# An antibody Fv against a reverse transcriptase zinc-binding domain-containing protein

The target is a reverse transcriptase zinc-binding domain-containing protein from the PACMAD clade of grasses, possibly shown as a single domain. Its site combines helical surface with neighboring loops. All structures and binding effects here are computed, and none is an experimental finding.

Target sequence: MECQTSISGDASSGQYSSKSTYDMLFLGSTSFGAFERVWKSWAPSKCSFFLWLAMHSRCWTADRLAKRGLPHPIACPLCDQEEETIQHLLISCVFARQFWYLLLRRSGLPNLSPDNALCSLKDWWSRAVEKVPRDLQSGFNSLVILGAWSLWRHRNDCVFNGRSPSLASVLTLAGDELRMWCLAGAKRLNLLSAVVFVFDPG

Starting Fv: VH: EVQLVESGGGLVQPGGSLRLSCAASGFTFDGIEMNWVRQAPGKGLEWVGFIVDFDNLETTEYSTSVKGRFTISRDNSKNTLYLQMNSLRAEDTAVYYCARTDGRSMRFFWGQGTLVTVSS VL: DIQMTQSPSSLSASVGDRVTITCRASSSVTNVHWYQQKPGKAPKLLIYDTSKLESGVPSRFSGSGSGTDYTLTISSLQPEDFATYYCQQNNFVPPTFGQGTKLEIK

Folding the sequences together gives this model.
Amino acid sequence: MECQTSISGDASSGQYSSKSTYDMLFLGSTSFGAFERVWKSWAPSKCSFFLWLAMHSRCWTADRLAKRGLPHPIACPLCDQEEETIQHLLISCVFARQFWYLLLRRSGLPNLSPDNALCSLKDWWSRAVEKVPRDLQSGFNSLVILGAWSLWRHRNDCVFNGRSPSLASVLTLAGDELRMWCLAGAKRLNLLSAVVFVFDPG
Amino acid sequence: EVQLVESGGGLVQPGGSLRLSCAASGFTFDGIEMNWVRQAPGKGLEWVGFIVDFDNLETTEYSTSVKGRFTISRDNSKNTLYLQMNSLRAEDTAVYYCARTDGRSMRFFWGQGTLVTVSS
Amino acid sequence: DIQMTQSPSSLSASVGDRVTITCRASSSVTNVHWYQQKPGKAPKLLIYDTSKLESGVPSRFSGSGSGTDYTLTISSLQPEDFATYYCQQNNFVPPTFGQGTKLEIK
Repeated sequence: MECQTSISGDASSGQYSSKSTYDMLFLGSTSFGAFERVWKSWAPSKCSFFLWLAMHSRCWTADRLAKRGLPHPIACPLCDQEEETIQHLLISCVFARQFWYLLLRRSGLPNLSPDNALCSLKDWWSRAVEKVPRDLQSGFNSLVILGAWSLWRHRNDCVFNGRSPSLASVLTLAGDELRMWCLAGAKRLNLLSAVVFVFDPG
Repeated sequence: EVQLVESGGGLVQPGGSLRLSCAASGFTFDGIEMNWVRQAPGKGLEWVGFIVDFDNLETTEYSTSVKGRFTISRDNSKNTLYLQMNSLRAEDTAVYYCARTDGRSMRFFWGQGTLVTVSS
Repeated sequence: DIQMTQSPSSLSASVGDRVTITCRASSSVTNVHWYQQKPGKAPKLLIYDTSKLESGVPSRFSGSGSGTDYTLTISSLQPEDFATYYCQQNNFVPPTFGQGTKLEIK
């Protein structure tokens, strides 16, 4: 799936993407780590663009539609408990937090999941990567992009195809994506997915 | 003080069923990953499975040796973990421990165990 | 699954001896935990996160290691240290344990 609502349906999505790339190139040193994590990590371009939009709160969630006076769902389509924002959807939502717990647990990186409902995607990612062994940090960054992309795809499936939220379904989606990214050349990510294999790639 | 007390062990015939309970106290039970681990007589520790949940969104994982026969569940209102064992076999004979996973270090805090004997 | 292999499987030692038990993972993990188990009792946590001492555990116990190779050391054995010791990885599902090291009085 593509980085969608901002890109597929809104003239500002093209301008938004161009402006975001430009802003990224001129950001100061405190933002450079976020730039490297998104654009230097192995991920399909559409997933990296999605992640960058999400970090700047530019995805078309219910709160953005409400600001423009458009029809919108009242609550988060995954948890049905709080207003949907992109930061809620990806990080603070109870569904998202359980997804991150299980994804990271299965990838050999337990206890890194978001545990603070007020945490933003950028803040959580910055703190989590510092706790990851250095040789696994590159793969972890790809996994964050993959996980966020998988949540977004599942959210869109619930909103546009009428599916009920399913933790099993989004974990299956993430596992399938993980396998495909590794087959396509995500070698550092593959270190995390191969739970019985290499620690020190040399 | 964290306490985990297992009960429900006993003698059962092959093919039978048994339900174990683990009463938990001294910590907030909701949101904690809870495990069952077994130890056959004179043998080492074998993980059986875990359950974790947030706001009743439960996820379980099982070892291949018990998948399809055992079911882990919990009742957060009673601070109690359960293990439903069906289609029991002689090799399921063991002391069964419940264990709490510490969310920061992933270490286990153990109960005292309950003996299950599967014998004709 | 990550297999944890302990060496030795059993060991005889005298009070006052220094003892080292090793644990090797079949692929890299980021830390291990060590448990002590006495006959008829549940496992008891000694060391977590490779080297951190659990509250109430005597300082004669220590742990070290990284990657695939981890050790538990008892610097001066006491009579109450004769037990079976297990290492555990819980970085990956399923959590797995070493087969155990039985420490006996000589």

H: and L: mark the binder's heavy and light chains, numbered sequentially, and target residues have no prefix. Each design modifies the baseline, the best design so far.

## Contacts of CDR-H2, CDR-H3 and CDR-L3

Design 1, with serine in place of both H:Phe54 and L:Phe92, is predicted to weaken affinity greatly. In the baseline, H:Phe54 lies against Gln98 and hydrogen-bonds to it through the backbone, while L:Phe92 covers Ser107, Gly108 and Val195. The variant cannot be placed reliably. Lost aromatic surface is a plausible cause, though the two changes cannot be separated.

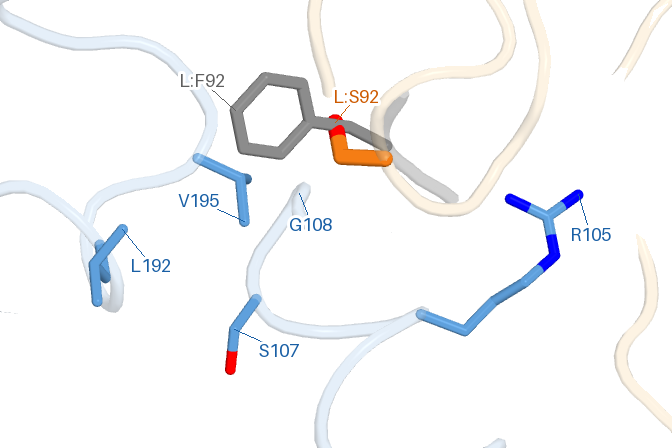
Serine in place of L:Phe92, overlaid on the earlier pose near Ser107, Gly108 and Val195, with the old side chain gray, the new one orange and the target blue. Only one of the repeated predictions is pictured each time, with dashes for its possible hydrogen bonds; the text counts only contacts that most of the models share.

In design 2, predicted binding with leucine in place of L:Val93 is better than that of the baseline. Both residues rest on Arg105, but the longer leucine may fit its aliphatic stem more closely. The change is kept.

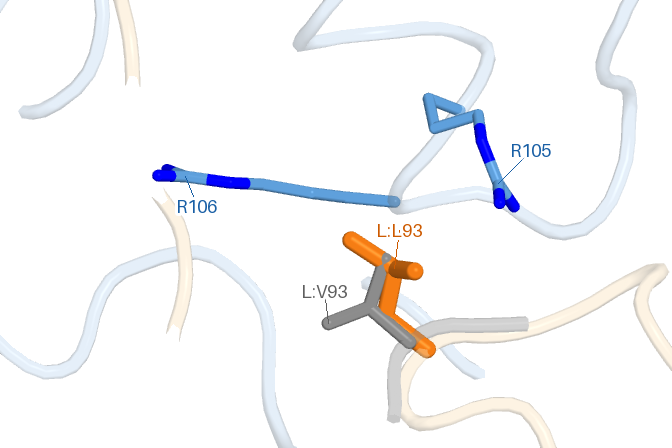
Leucine in place of L:Val93, with Arg105 and Arg106.

Design 3 combines glycine in place of H:Asp55, tyrosine in place of H:Met106 and leucine in place of L:Asn91, yielding a much looser modelled binder. Previously, H:Asp55 touches Val94 and pairs with Arg97, H:Met106 lies on Arg105 and Pro110, and L:Asn91 grazes the same region. No dependable pose emerges, and no single change can be blamed.

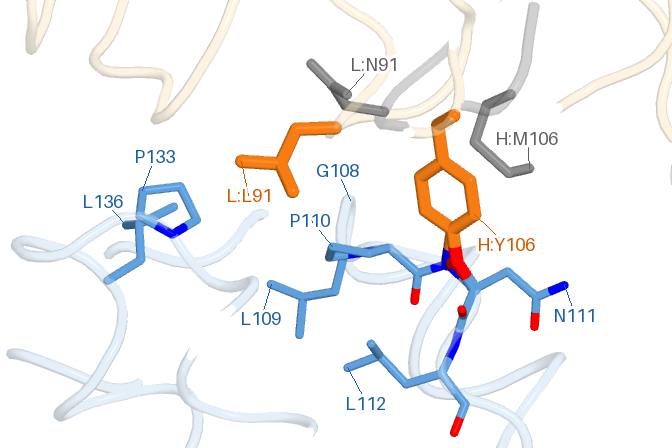
Tyrosine in place of H:Met106 and leucine in place of L:Asn91, near Gly108, Pro110 and Asn111.

Carrying proline in place of H:Arg104, design 4 forms a far weaker predicted interaction. The arginine's backbone hydrogen-bonds to Asn111, whereas the variant has no well-defined pose. Proline lacks an amide hydrogen and restricts the backbone, either of which could disrupt this loop.

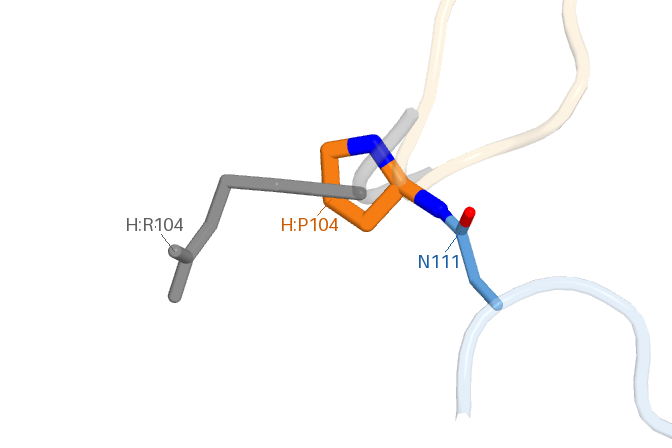
Proline in place of H:Arg104, with Asn111.

Design 5, with leucine in place of H:Val52 and methionine in place of H:Phe54, is computed to fall far below the baseline. Both original residues meet Tyr101, and the phenylalanine also spans Arg97 and Gln98. The variant's placement is uncertain despite its hydrophobic replacements, suggesting that shape matters at one or both positions.

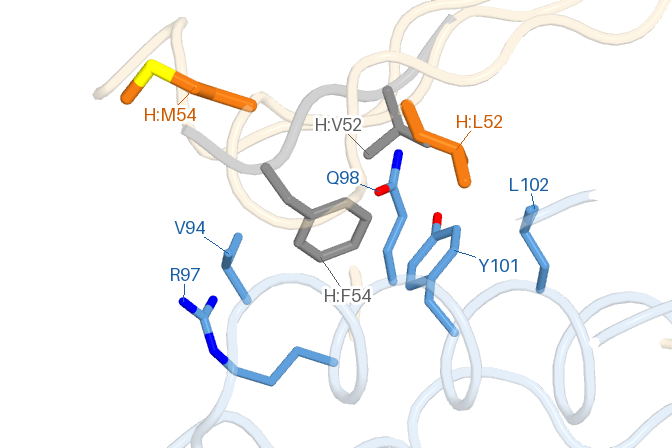
Leucine in place of H:Val52 and methionine in place of H:Phe54, overlaid on the earlier pose near Arg97, Gln98 and Tyr101.

In design 6, tyrosine in place of L:Asn91 makes little difference to predicted binding. The asparagine skims Arg105 and Gly108 through Pro110, while the ring settles on Pro110. That contact brings no evident advantage, so asparagine stays.

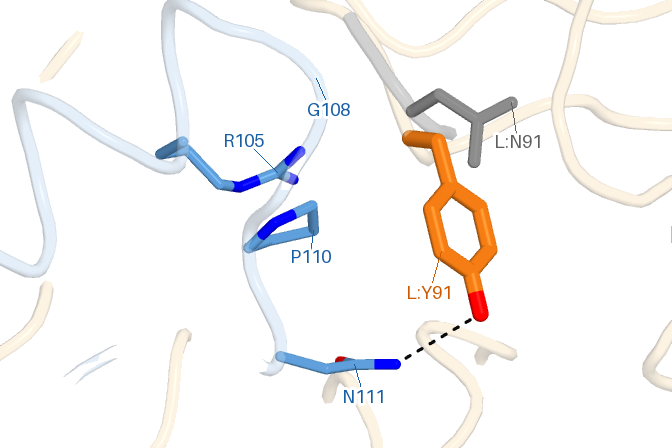
Tyrosine in place of L:Asn91, with Arg105, Gly108 and Pro110.

## Around Gly108, Arg106 and Arg97

Design 7, with serine in place of H:Glu58 and arginine in place of L:Thr30, improves predicted affinity. Either residue at H:58 only brushes Gln98. The threonine scarcely reaches Pro133 and Leu136, whereas arginine lies against Gly108 and Leu136 and hydrogen-bonds to the Gly108 backbone. Its reach may explain the gain, although neither change is tested alone. Both are kept.

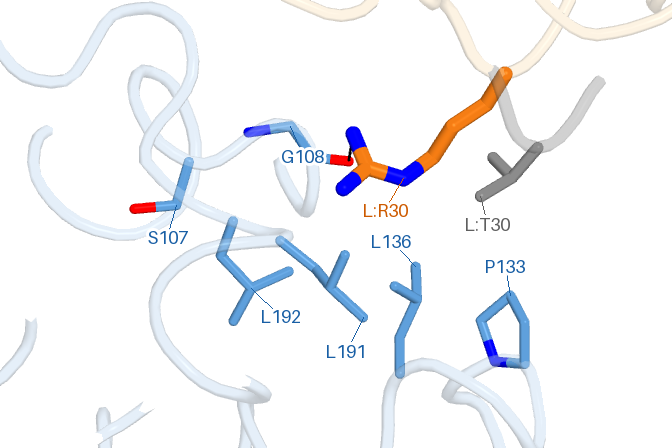
Arginine in place of L:Thr30, with Gly108, Pro133 and Leu136.

In design 8, modelled binding with glycine in place of H:Asp55 and tyrosine in place of L:Arg30 is worse than the baseline's. Glycine gives up the Val94 contact and the Arg97 salt bridge. Tyrosine still covers Gly108 and Leu136 but lacks the backbone hydrogen bond. Either loss could contribute.

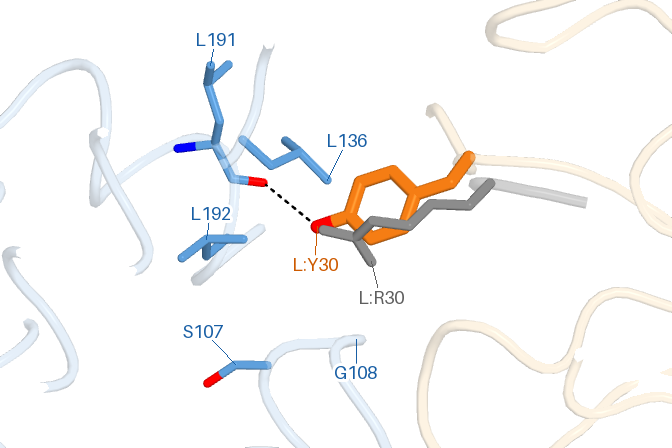
Tyrosine in place of L:Arg30, with Gly108 and Leu136.

Glutamate in place of L:Leu93 makes design 9 a looser predicted binder. A salt bridge to Arg106 replaces the packing on Arg105, and H:Leu57 loses contact with Gln98. The new charge pair apparently does not compensate for the nonpolar contacts.

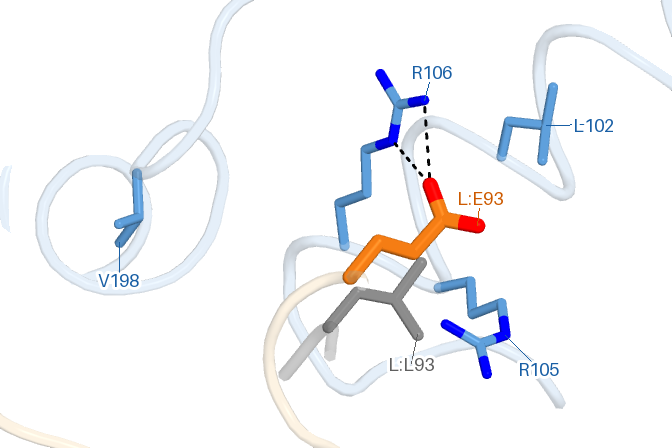
Glutamate in place of L:Leu93, with Arg105 and Arg106.

Carrying serine in place of H:Asp53, design 10 forms a stronger computed interaction and becomes the baseline. Neither residue contacts the target consistently, so the effect appears indirect, perhaps through loop shape. H:Asp30 gains a salt bridge to Arg97 and a hydrogen bond to Asn116, and the H:Gly31 backbone bonds to Asn111. Meanwhile, H:Asp55 releases Arg97, H:Thr59 leaves Leu102 and L:Phe92 leaves Ser107.

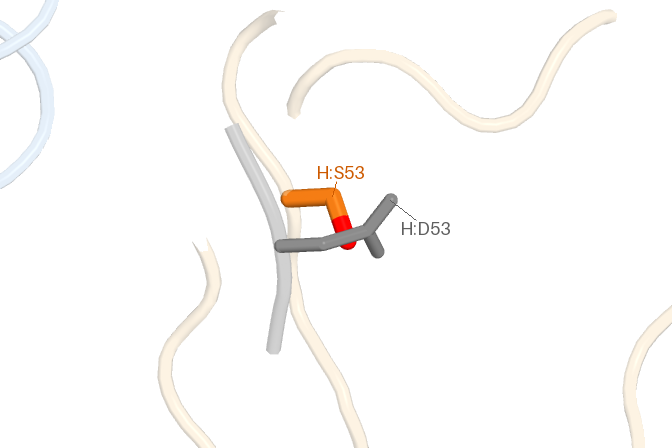
Serine in place of H:Asp53, with no target residue close enough to draw.

## The Asn111–Asn116 loop and the adjoining helix

Design 11 has proline in place of H:Asn56, lysine in place of H:Gly103 and tyrosine in place of H:Arg107, and is predicted to outperform the baseline. The glycine bonds to Asn111 backbone to backbone. Lysine lies along Asn111, hydrogen-bonds to the Ser113 side chain and backbone, and forms a salt bridge with Asp115. Proline adds a faint Val94 contact, H:107 remains without a lasting partner, and H:Leu57 gains Phe95. Lysine offers the clearest explanation, but its share is not isolated. All three are kept.

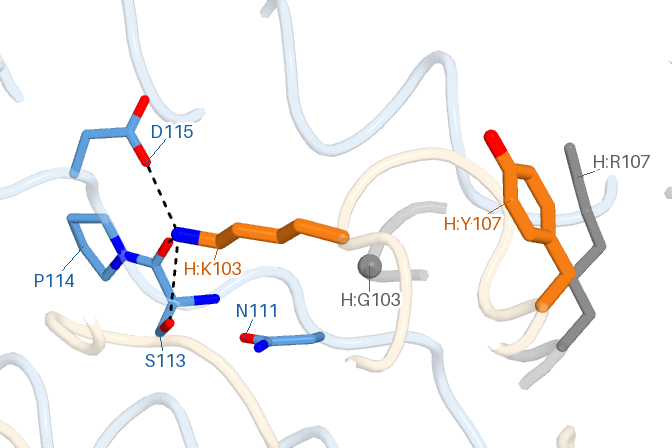
Lysine in place of H:Gly103 and tyrosine in place of H:Arg107, with Asn111, Ser113 and Asp115.

In design 12, glutamine in place of L:Leu93 makes predicted binding far worse. Glutamine retains the Arg105 contact and adds Arg106, but H:Asp30 loses Arg97 and Asn116. The local contacts do not explain so large a drop, although the glutamate result also suggests a nonpolar preference here.

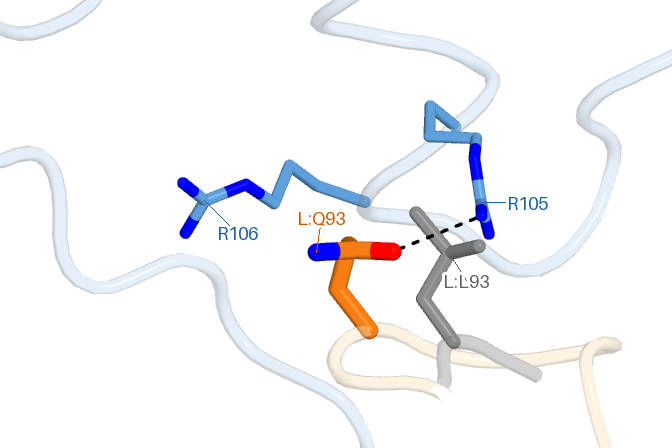
Glutamine in place of L:Leu93, with Arg105 and Arg106.

Design 13, with leucine in place of H:Lys103 and histidine in place of L:Phe92, sharply weakens modelled affinity. Leucine cannot make lysine's bonds to Ser113 and Asp115 and only grazes Asn111. Histidine trades firm contact with Gly108 for marginal contact with Arg105, Gly108 and Val195. H:Asp30 again loses its partners, and any of these losses may matter.

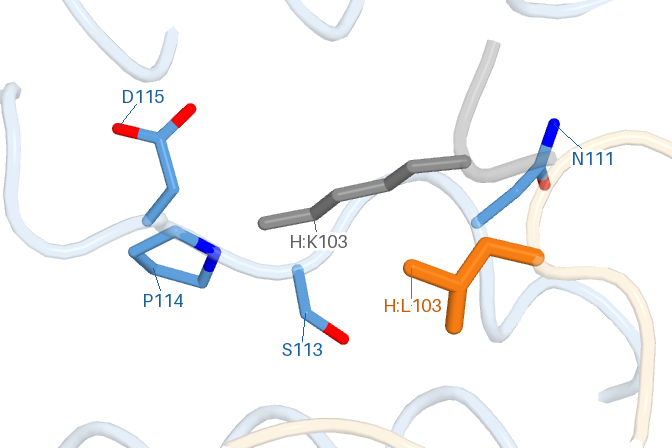
Leucine in place of H:Lys103, with Asn111, Ser113 and Asp115.

In design 14, predicted binding with tryptophan in place of both H:Asp30 and H:Leu57 is worse than the baseline's. H:Trp57 keeps leucine's contacts with Val94, Phe95 and Gln98 and adds Cys79. H:Trp30 leans on Arg97, forfeiting the salt bridge and the Asn116 contacts. Added bulk seems not to offset the lost polar bonds, though the changes are untested separately.

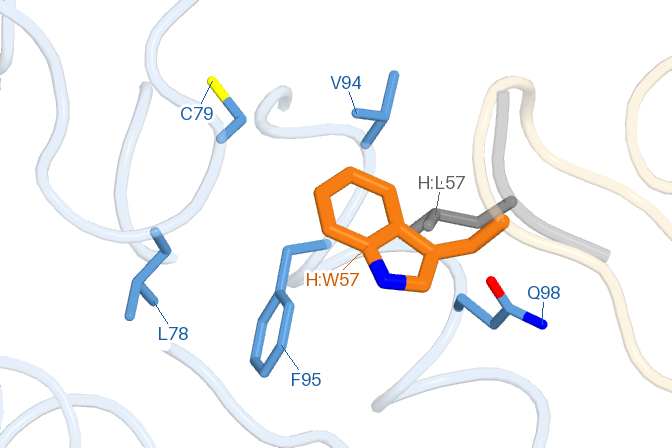
Tryptophan in place of H:Leu57, with Cys79, Val94, Phe95 and Gln98.

## CDR-L3 beside Arg105

Arginine in place of L:Asn91 makes design 15 a looser predicted binder. A backbone hydrogen bond to Arg105 gives way to packing on Gly108 and a bond to its backbone, and the pose shifts. H:Phe50 gains Tyr101, the H:Lys103 backbone bonds to Asn111 and L:Arg30 pairs with Asp135, but H:Asp30 loses Arg97 and Asn116. Since tyrosine is tolerated here, charge near Arg105 is a likelier cause than size alone.

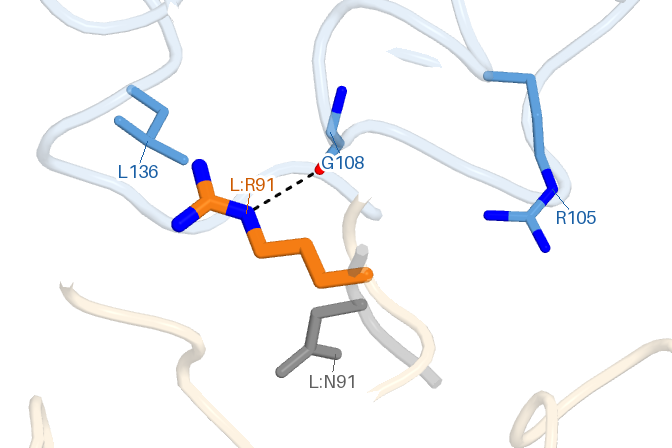
Arginine in place of L:Asn91, with Arg105, Gly108 and Leu136.

## The interface as a whole

Design 11 is the best overall, with a confidently modelled interface and far better predicted binding than the start. It carries H:Ser53, H:Pro56, H:Ser58, H:Lys103, H:Tyr107, L:Arg30 and L:Leu93.

Final Fv: VH: EVQLVESGGGLVQPGGSLRLSCAASGFTFDGIEMNWVRQAPGKGLEWVGFIVSFDPLSTTEYSTSVKGRFTISRDNSKNTLYLQMNSLRAEDTAVYYCARTDKRSMYFFWGQGTLVTVSS VL: DIQMTQSPSSLSASVGDRVTITCRASSSVRNVHWYQQKPGKAPKLLIYDTSKLESGVPSRFSGSGSGTDYTLTISSLQPEDFATYYCQQNNFLPPTFGQGTKLEIK

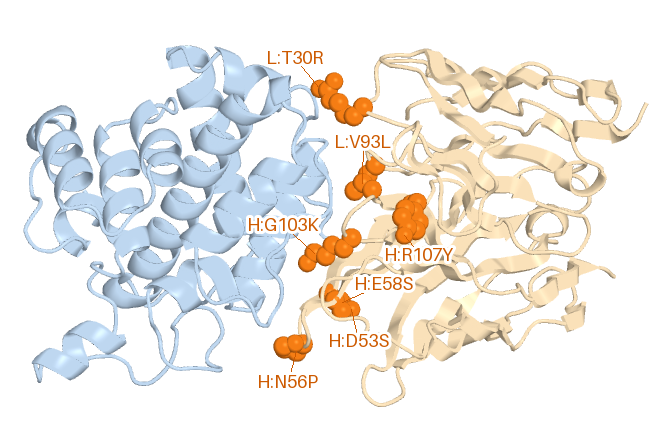
The final complex, with the target pale blue, the binder pale orange and side chains that differ from the start as orange spheres.

The predictions favor nonpolar cover for the target's helical face: H:Val52 on Tyr101, the H:Phe54 ring across Val94 to Tyr101, and H:Leu57 on Val94, Phe95 and Gln98. H:Met106 and L:Leu93 cover Arg105, while L:Phe92 covers Gly108 and the long L:Arg30 reaches Leu136.

Complementary charges surround this patch. H:Asp30 pairs with Arg97, H:Lys103 with Asp115, and H:Glu33 with Arg105. The untested H:Glu33 is joined by two untested framework pairs, H:Glu61 with Arg106 and H:Lys67 with Asp200. Hydrogen bonds from H:Thr59 to Gln98 and L:Asn90 to Arg105 persist from the start, and serine is preferred over aspartate at H:53.

The predictions disfavor proline at H:104, glutamate or glutamine at L:93, and arginine at L:91. On less direct evidence, they also discourage replacing either interface phenylalanine or disturbing the bonds of H:Asp30 and H:Lys103.